# Nanobody replacements at the surface of a four-helix bundle

The target was a four-helix bundle protein from Sphingobacteriaceae.

Target sequence: MSRLKADENPIVLKTFSFAVNAAKYCQVLQKSKDFPLANQLFKSSTSIGANVREAQNAESKADFIHKFKIAIKEVDETEYWLALCKELHNHSELPALNEQLIEIQKIINKIISTSKKA

Starting nanobody sequence: QVQLVESGGGSVQAGGSLRLSCAASGSTSSIVIVGWFRQAPGKEREGVAALMVEVLTAYYANSVKGRFTVSLDNAKNTVYLQMNSLKPEDTALYYCAADSDLTYWMLDVEQYSYWGQGTQVTVSA

The predicted pose of the binder on its target:
């Protein structure tokens, strides 16, 4: 049986871990002198977790869903920047980042779908 | 049908800890959300915490954030409420609740179709 420490929200932990790893990869982009892409990726990748954290203080169902919808839009933007990173640099860090992002995307989509009326 | 049975209530001094259990039986695979509620004498039942079970995402009332934690043991079909740093104002009858759909807000009483009968928590100064 696989059981996460459910006393800590998995989505909060996973998005923070992704933000750290993406920020570290942004340093690789800076060493490659791609400052514009590093800046865009940094902003979108860290905004995912920021919005997830804000949802923990939501005051209504609508506010809760809204924060996660913002987070999913940042996931989509981050996916685009990582695709550009692959085409322009093809760094070895990219497969792991994409895997983390896909997992986060699935979790956020499930939170949104569970929170909406059928 | 889903049946919910709470346990783990009792008396404790302020600053102490208790862990409540909510054992679910019946059609438990359909449960989407579990909530913890409490009712002090003469007061309305209020939401304390909730857990979206598939994604293990919990939400807490402001009055308990940082002190209470919800967790799930899928093998036992049991949800826990770990209550730390207890205060006299936490004294109440605590209820577990569940639903197969998330139609209303997670801490709203109207959200939940299935309810346990409650377990008493008493915190003395």
């Amino acid at each position: 049986m696989s059981r996460l420490k459910a006393d800590e929200n998995p989505i909060v932990l996973k998005t923070f871990s992704f933000a750290v790893n993406a920020a570290k990869y942004c340093q690789v982009l800076q060493k490659s002198k791609d400052f514009p892409l590093a800046n865009q990726l940094f902003k979108s990748s860290t905004s995912i977790g920021a919005n997830v954290r804000e949802a923990q203080n939501a005051e209504s169902k609508a506010d809760f869903i809204h924060k996660f919808k913002i987070a999913i839009k940042e996931v989509d933007e981050t996916e685009y920047w990582l695709a550009l990173c692959k085409e322009l640099h093809n760094h070895s860090e990219l497969p792991a980042l994409n895997e983390q992002l896909i997992e986060i995307q699935k979790i956020i989509n499930k939170i949104i779908s569970t929170s909406k009326k059928a | 049908q889903v049946q919910l049975v709470e346990s783990g209530g009792g008396s404790v001094q302020a600053g102490g800890s208790l862990r409540l259990s909510c054992a679910a039986s019946g059609s438990t695979s359909s449960i989407v959300i579990v909530g913890w509620f409490r009712q002090a004498p003469g007061k309305e039942r209020e939401g304390v915490a909730a857990l979206m079970v598939e994604v293990l995402t919990a939400y807490y009332a402001n009055s308990v954030k940082g002190r209470f934690t919800v967790s799930l043991d899928n093998a036992k079909n049991t949800v826990y409420l770990q209550m730390n740093s207890l205060k006299p104002e936490d004294t109440a009858l605590y209820y577990c609740a569940a639903d197969s759909d998330l139609t209303y807000w997670m801490l709203d009483v109207e959200q939940y179709s299935y309810w346990g009968q409650g377990t008493q928590v008493t915190v003395s100064a």

The site combined three stretches of the target: D7 to I11 near the N-terminus, A55 to F68 across two helices and their connecting loop, and I107 to A118 at the C-terminus. The nanobody approached mainly through its CDR2 and CDR3 loops. Residues are numbered sequentially along each chain, without an antibody scheme.

All structures and binding effects described here were predicted by computation, and none was measured. Each round modified the reference, meaning the best design up to that point.

## Round 1

Binder L56, in CDR2, rested against target P10. The replacement L to G at position 56 came out behind in the prediction and was dropped. No reliable pose emerged, but glycine probably sacrificed the nonpolar contact and loosened the loop.

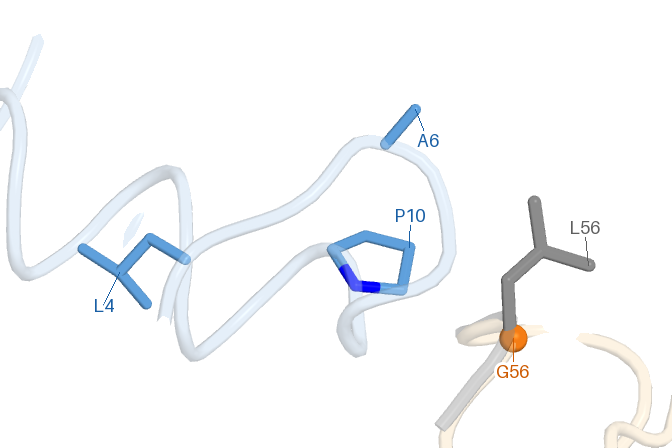
L to G at position 56 near target L4, A6 and P10, with the old side chain gray, the new residue orange and target residues blue. Here and below, any dashes link polar atoms that lie close in one sampled model; only those that persist from model to model count as bonds in the text.

## Round 2

This round combined T to I at position 57, A to S at 58 and W to D at 105. Binder T57 had grazed target N9, I11 and I111, while the binder's A58 backbone hydrogen-bonded to target N9. In CDR3, W105 had covered target A58, S60, K61 and F64.

The calculation strongly disfavored the variant, which was discarded and could not be placed with confidence. Exchanging a broad aromatic ring for a short, charged group beside target F64 was a plausible cause, though not an isolated one.

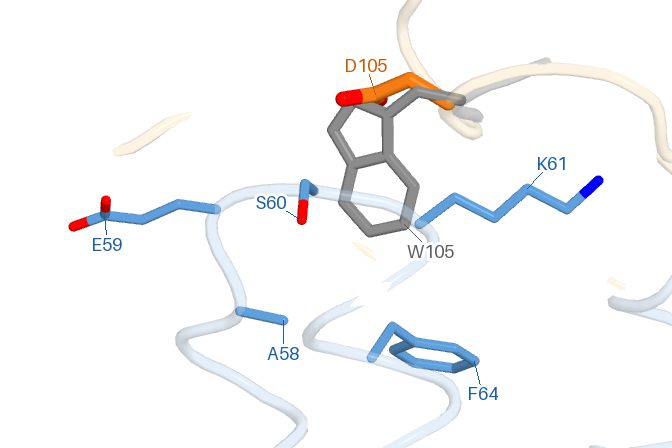
W to D at position 105, overlaid on the earlier pose beside target A58, E59, S60, K61 and F64.

## Round 3

CDR2 received M to I at position 52, E to Q at 54 and V to Y at 55. Binder M52 had contacted target F64, I111 and T114, binder E54 had formed a salt bridge with target K110, and binder V55 had touched target K110 and I111.

A large predicted loss left the reference unchanged. The pose was uncertain; lost charge pairing, crowding by tyrosine or altered packing at 52 could each have contributed.

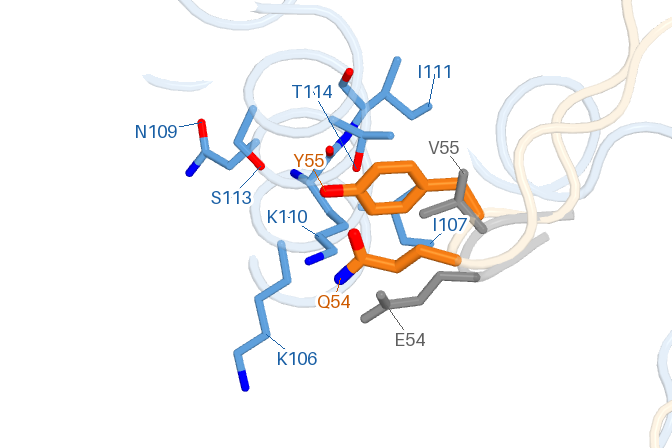
E to Q at position 54 and V to Y at 55, superimposed on the earlier pose near target I107, K110, I111 and T114.

## Round 4

V to Q at position 55 altered the valine lying against target K110 and I111. The variant underperformed in silico and was not kept. It yielded no dependable pose, but a longer, polar side chain probably suited this largely aliphatic patch poorly.

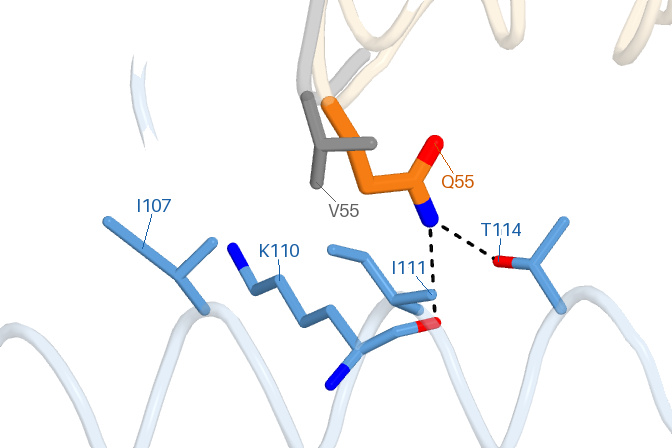
V to Q at position 55, with target I107, K110, I111 and T114.

## Round 5

E to D at position 54 shortened the salt-bridge partner of target K110, while E to K at binder position 110 changed a CDR3 residue without persistent target contact. The prediction was essentially level, so the reference stood. Binder D54 preserved the bridge and binder K110 made no stable contact, suggesting that either acid could serve at 54.

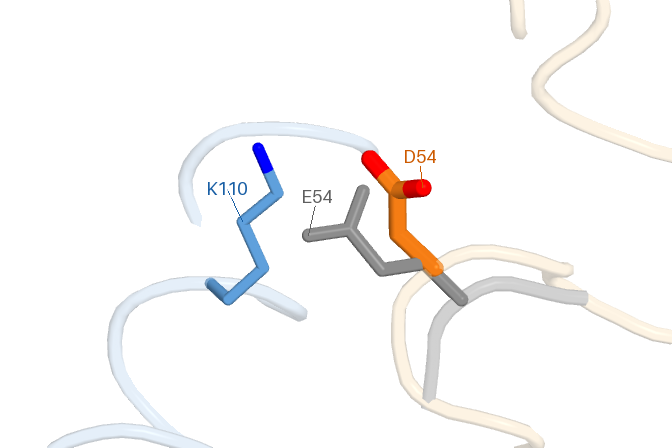
E to D at position 54 beside target K110.

## Round 6

The replacement Y to G at position 104 removed a CDR3 ring that only brushed target K61. The variant came out ahead in the prediction and became the reference. Glycine had equally marginal contact with that lysine, so contacts did not explain the gain; greater backbone freedom may have helped the loop settle.

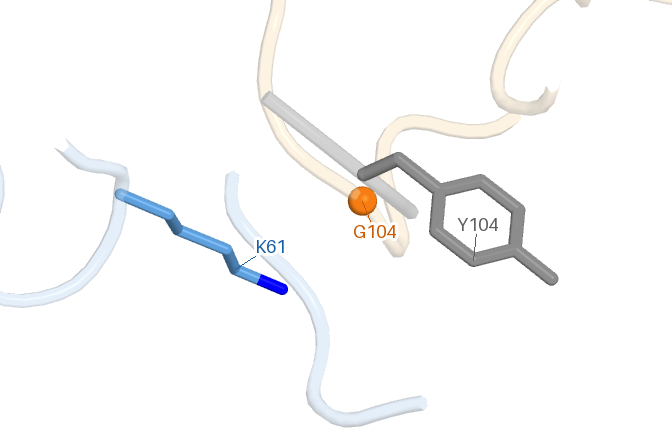
Y to G at position 104 beside target K61.

## Round 7

L to M at position 56 exchanged the leucine on target P10. The modelled interface deteriorated, and leucine stayed. Methionine merely skimmed target N9 and P10, perhaps because its flexible, unbranched chain fitted the proline less snugly.

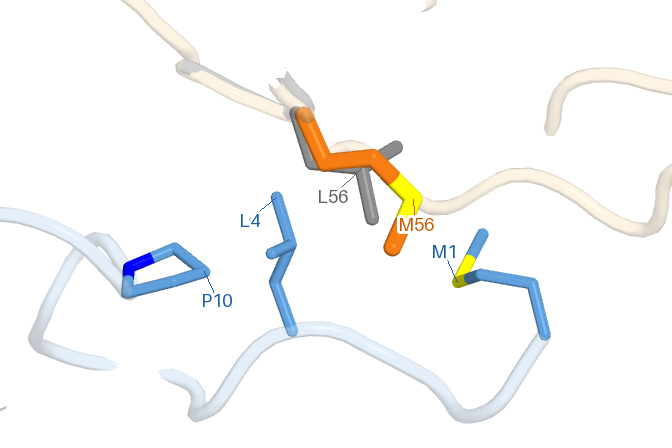
L to M at position 56, with target M1, L4 and P10.

## Round 8

CDR3 received L to F at position 102 and S to N at 113. The leucine had touched target S115, whereas the serine had no lasting contact. The pair was disfavored by the calculation and set aside. Binder F102 met target K61 and S115 and hydrogen-bonded to that lysine through its backbone, while binder N113 remained unengaged. These contacts offered no explanation for the loss.

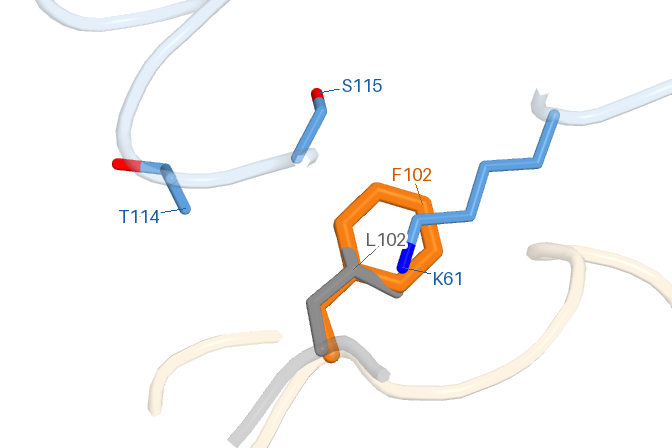
L to F at position 102, with target K61, T114 and S115.

## Round 9

M to F at position 106 changed a CDR3 residue lying on target F64. The calculation showed no clear preference, and methionine was retained. Phenylalanine kept the contact, and binder Y59 also reached target F64. Either large hydrophobic side chain apparently fitted.

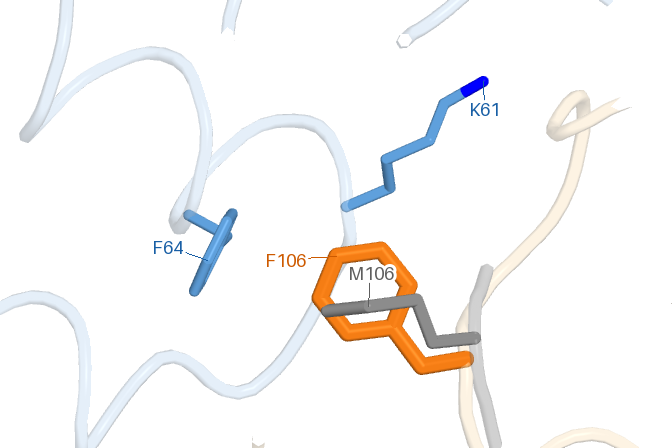
M to F at position 106, with target K61 and F64.

## Round 10

L to I at position 56 accompanied G to H at 104; the old residues had respectively leaned on target P10 and grazed target K61. The result was a predicted loss, and neither replacement was adopted. Both contacts persisted, but binder T57 lost its packing against target I111. Histidine may have undone the benefit of glycine, although its effect was not separated.

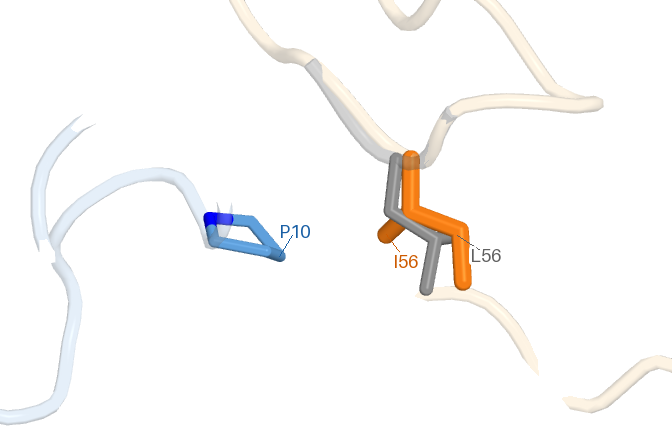
L to I at position 56 beside target P10.

## Round 11

V to F at position 55 enlarged the residue adjoining target K110 and I111. This variant fell far behind in the prediction and was rejected. No trustworthy pose was obtained. Together with the glutamine and tyrosine variants, it suggested room for only a compact side chain.

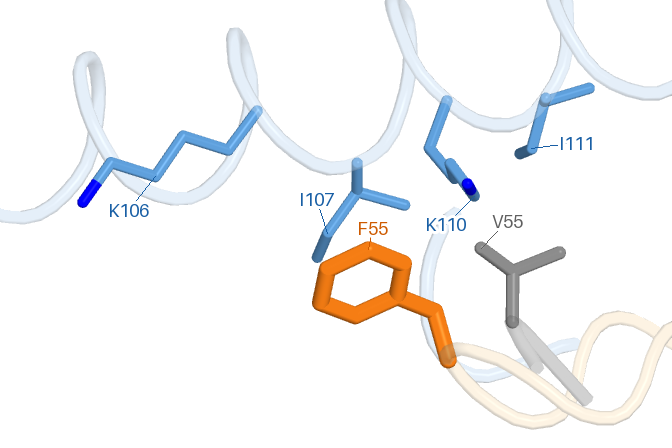
V to F at position 55, with target K106, I107, K110 and I111.

## Round 12

T to F at position 57 was paired with L to F at 102. The threonine had contacted target I111, and the leucine target S115. The modelled interface improved greatly, and both replacements entered the reference.

Binder F57 reached target N9, I11, Q56, F64 and F68, while binder F102 repeated its round 8 contacts. The ring at 57 plausibly filled a partly aromatic hollow between the target's N-terminal and central stretches, which threonine was too small to span. Neither replacement was tested alone, however, so the gain belonged to the pair.

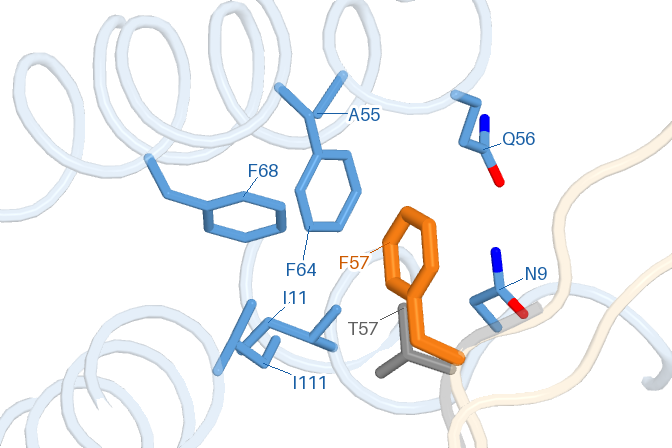
T to F at position 57 among target N9, I11, Q56, F64, F68 and I111.

## Round 13

This round joined L to I at position 56, M to F at 106 and S to N at 113. The leucine had touched target P10, the methionine target F64, and the serine nothing consistently. The combination outperformed the reference in silico and replaced it.

The contact partners were unchanged and did not account for the gain. Each replacement had appeared earlier in a variant that brought no improvement, so the benefit may have depended on their combination or on the newly added aromatic residues.

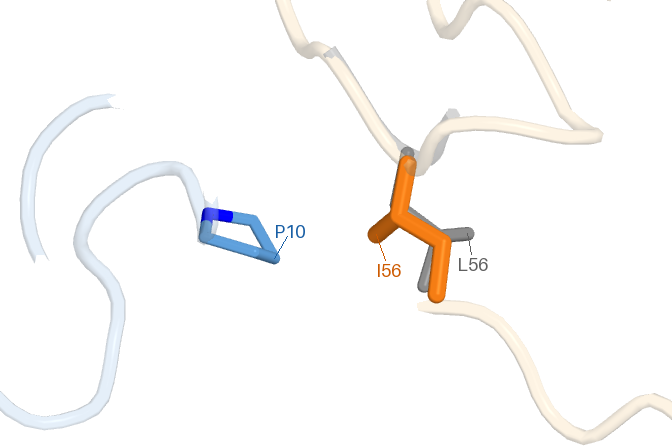
L to I at position 56, shown with target P10.

## Round 14

The replacements were M to L at position 52 and F to W at 102. The methionine had lain against target F64, I111 and T114; the phenylalanine had contacted target K61 and S115, with a backbone hydrogen bond to the lysine. The variant came out about even in the prediction and was not carried forward.

Binder W102 kept those interactions and added target F64, I65 and T114, whereas binder L52 only brushed target I111. Framework K65 gained a hydrogen bond to the backbone of target Q56. Broader packing by tryptophan may have offset the retreat at 52.

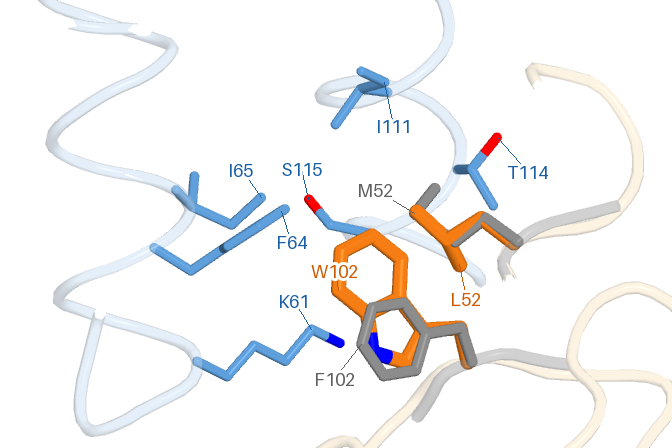
F to W at position 102 and M to L at 52, with target K61, F64, I65, I111, T114 and S115.

## Round 15

V to T at position 55, I to V at 56 and F to L at 106 were made together. The valine had touched target I107, K110 and I111, the isoleucine target P10, and the phenylalanine target F64. The calculation disfavored the set, and the reference held.

Binder T55 and V56 kept the same partners, but binder L106 had no steady contact. Reduced packing on target F64, or a hydroxyl beside the target isoleucines, could have been responsible.

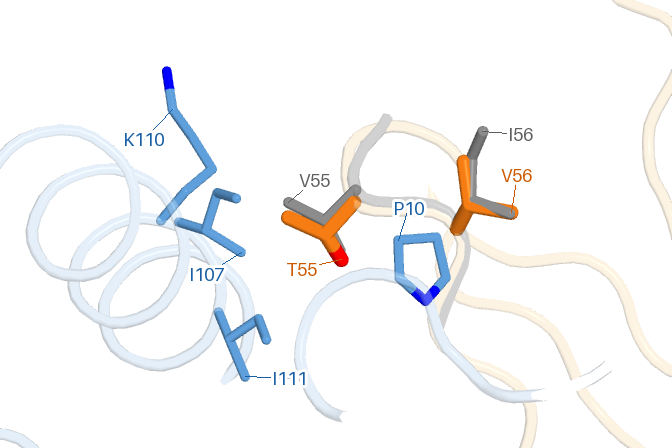
V to T at position 55 and I to V at 56, with target P10, I107, K110 and I111.

## Round 16

This variant carried F to L at position 57, F to L at 102 and F to M at 106. The first ring had contacted target N9, I11, Q56, F64 and F68, the second target K61 and S115, and the third target F64. It underperformed in silico and was dropped.

Binder L57 touched target F64, F68 and I111 but no longer reached the N-terminal stretch. Binder L102 traded target K61 for T114 and a backbone hydrogen bond with target K116. Binder M106 stayed on target F64, while binder W105 lost target A58 and E59. Less extensive packing probably contributed, though no single replacement could be blamed.

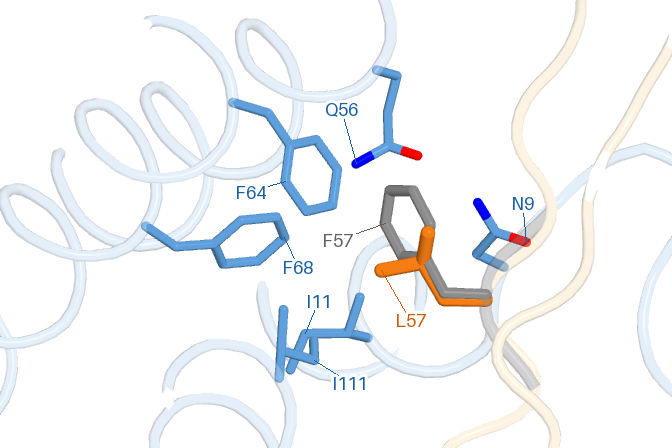
F to L at position 57 among target N9, I11, Q56, F64, F68 and I111.

## Round 17

F to V at position 57 and F to L at 102 removed the ring spanning target N9, I11, Q56, F64 and F68 and the ring on target K61 and S115. The predicted loss was large, and the reference remained.

Binder V57 touched only target I111, while binder L102 met target S115 and hydrogen-bonded to the backbone of target K116. Binder M52, V55 and Y59 lost target F64, I107 and Q56, respectively. New packing of binder Y59 on target A58 and a salt bridge from binder D101 to target K116 evidently did not compensate. The result was consistent with valine underfilling the hollow at 57.

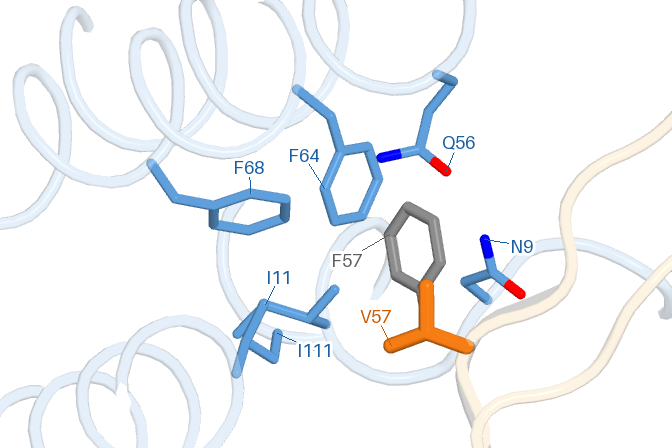
F to V at position 57 among target N9, I11, Q56, F64, F68 and I111.

## Final design and target preferences

The best design arose in round 13 and came out far ahead of the start in the prediction, with a confidently modelled interface. It carried L to I at position 56, T to F at 57, L to F at 102, Y to G at 104, M to F at 106 and S to N at 113.

Final sequence: QVQLVESGGGSVQAGGSLRLSCAASGSTSSIVIVGWFRQAPGKEREGVAALMVEVIFAYYANSVKGRFTVSLDNAKNTVYLQMNSLKPEDTALYYCAADSDFTGWFLDVEQYNYWGQGTQVTVSA

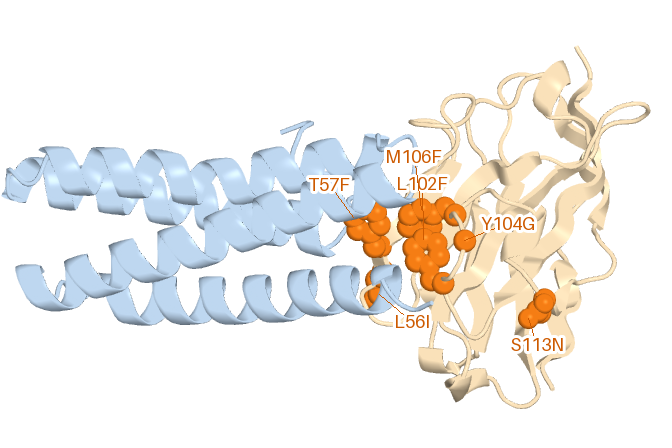
The final complex, with the target pale blue, the binder pale orange and side chains differing from the start as orange spheres.

The predictions favored a binder that surrounded target F64 with large hydrophobic side chains, supplied by binder M52, F57, W105 and F106. The largest gain came with aromatic rings at binder positions 57 and 102 together, the first extending to target I11 and F68 and the second lying on target K61 and S115. Around this core, the calculation favored compact valine at binder position 55, leucine or isoleucine at 56 against target P10, and glycine at 104. Either acid at binder position 54 paired with target K110, and hydrogen bonds from binder A58, Y59, K65, F102 and T103 completed the modelled interface.

The predictions argued against long or bulky residues at binder position 55 and against glycine or methionine at 56. Variants with smaller residues at 57, aspartate at 105 or leucine at 106 were also disfavored, although that evidence came only from combined replacements.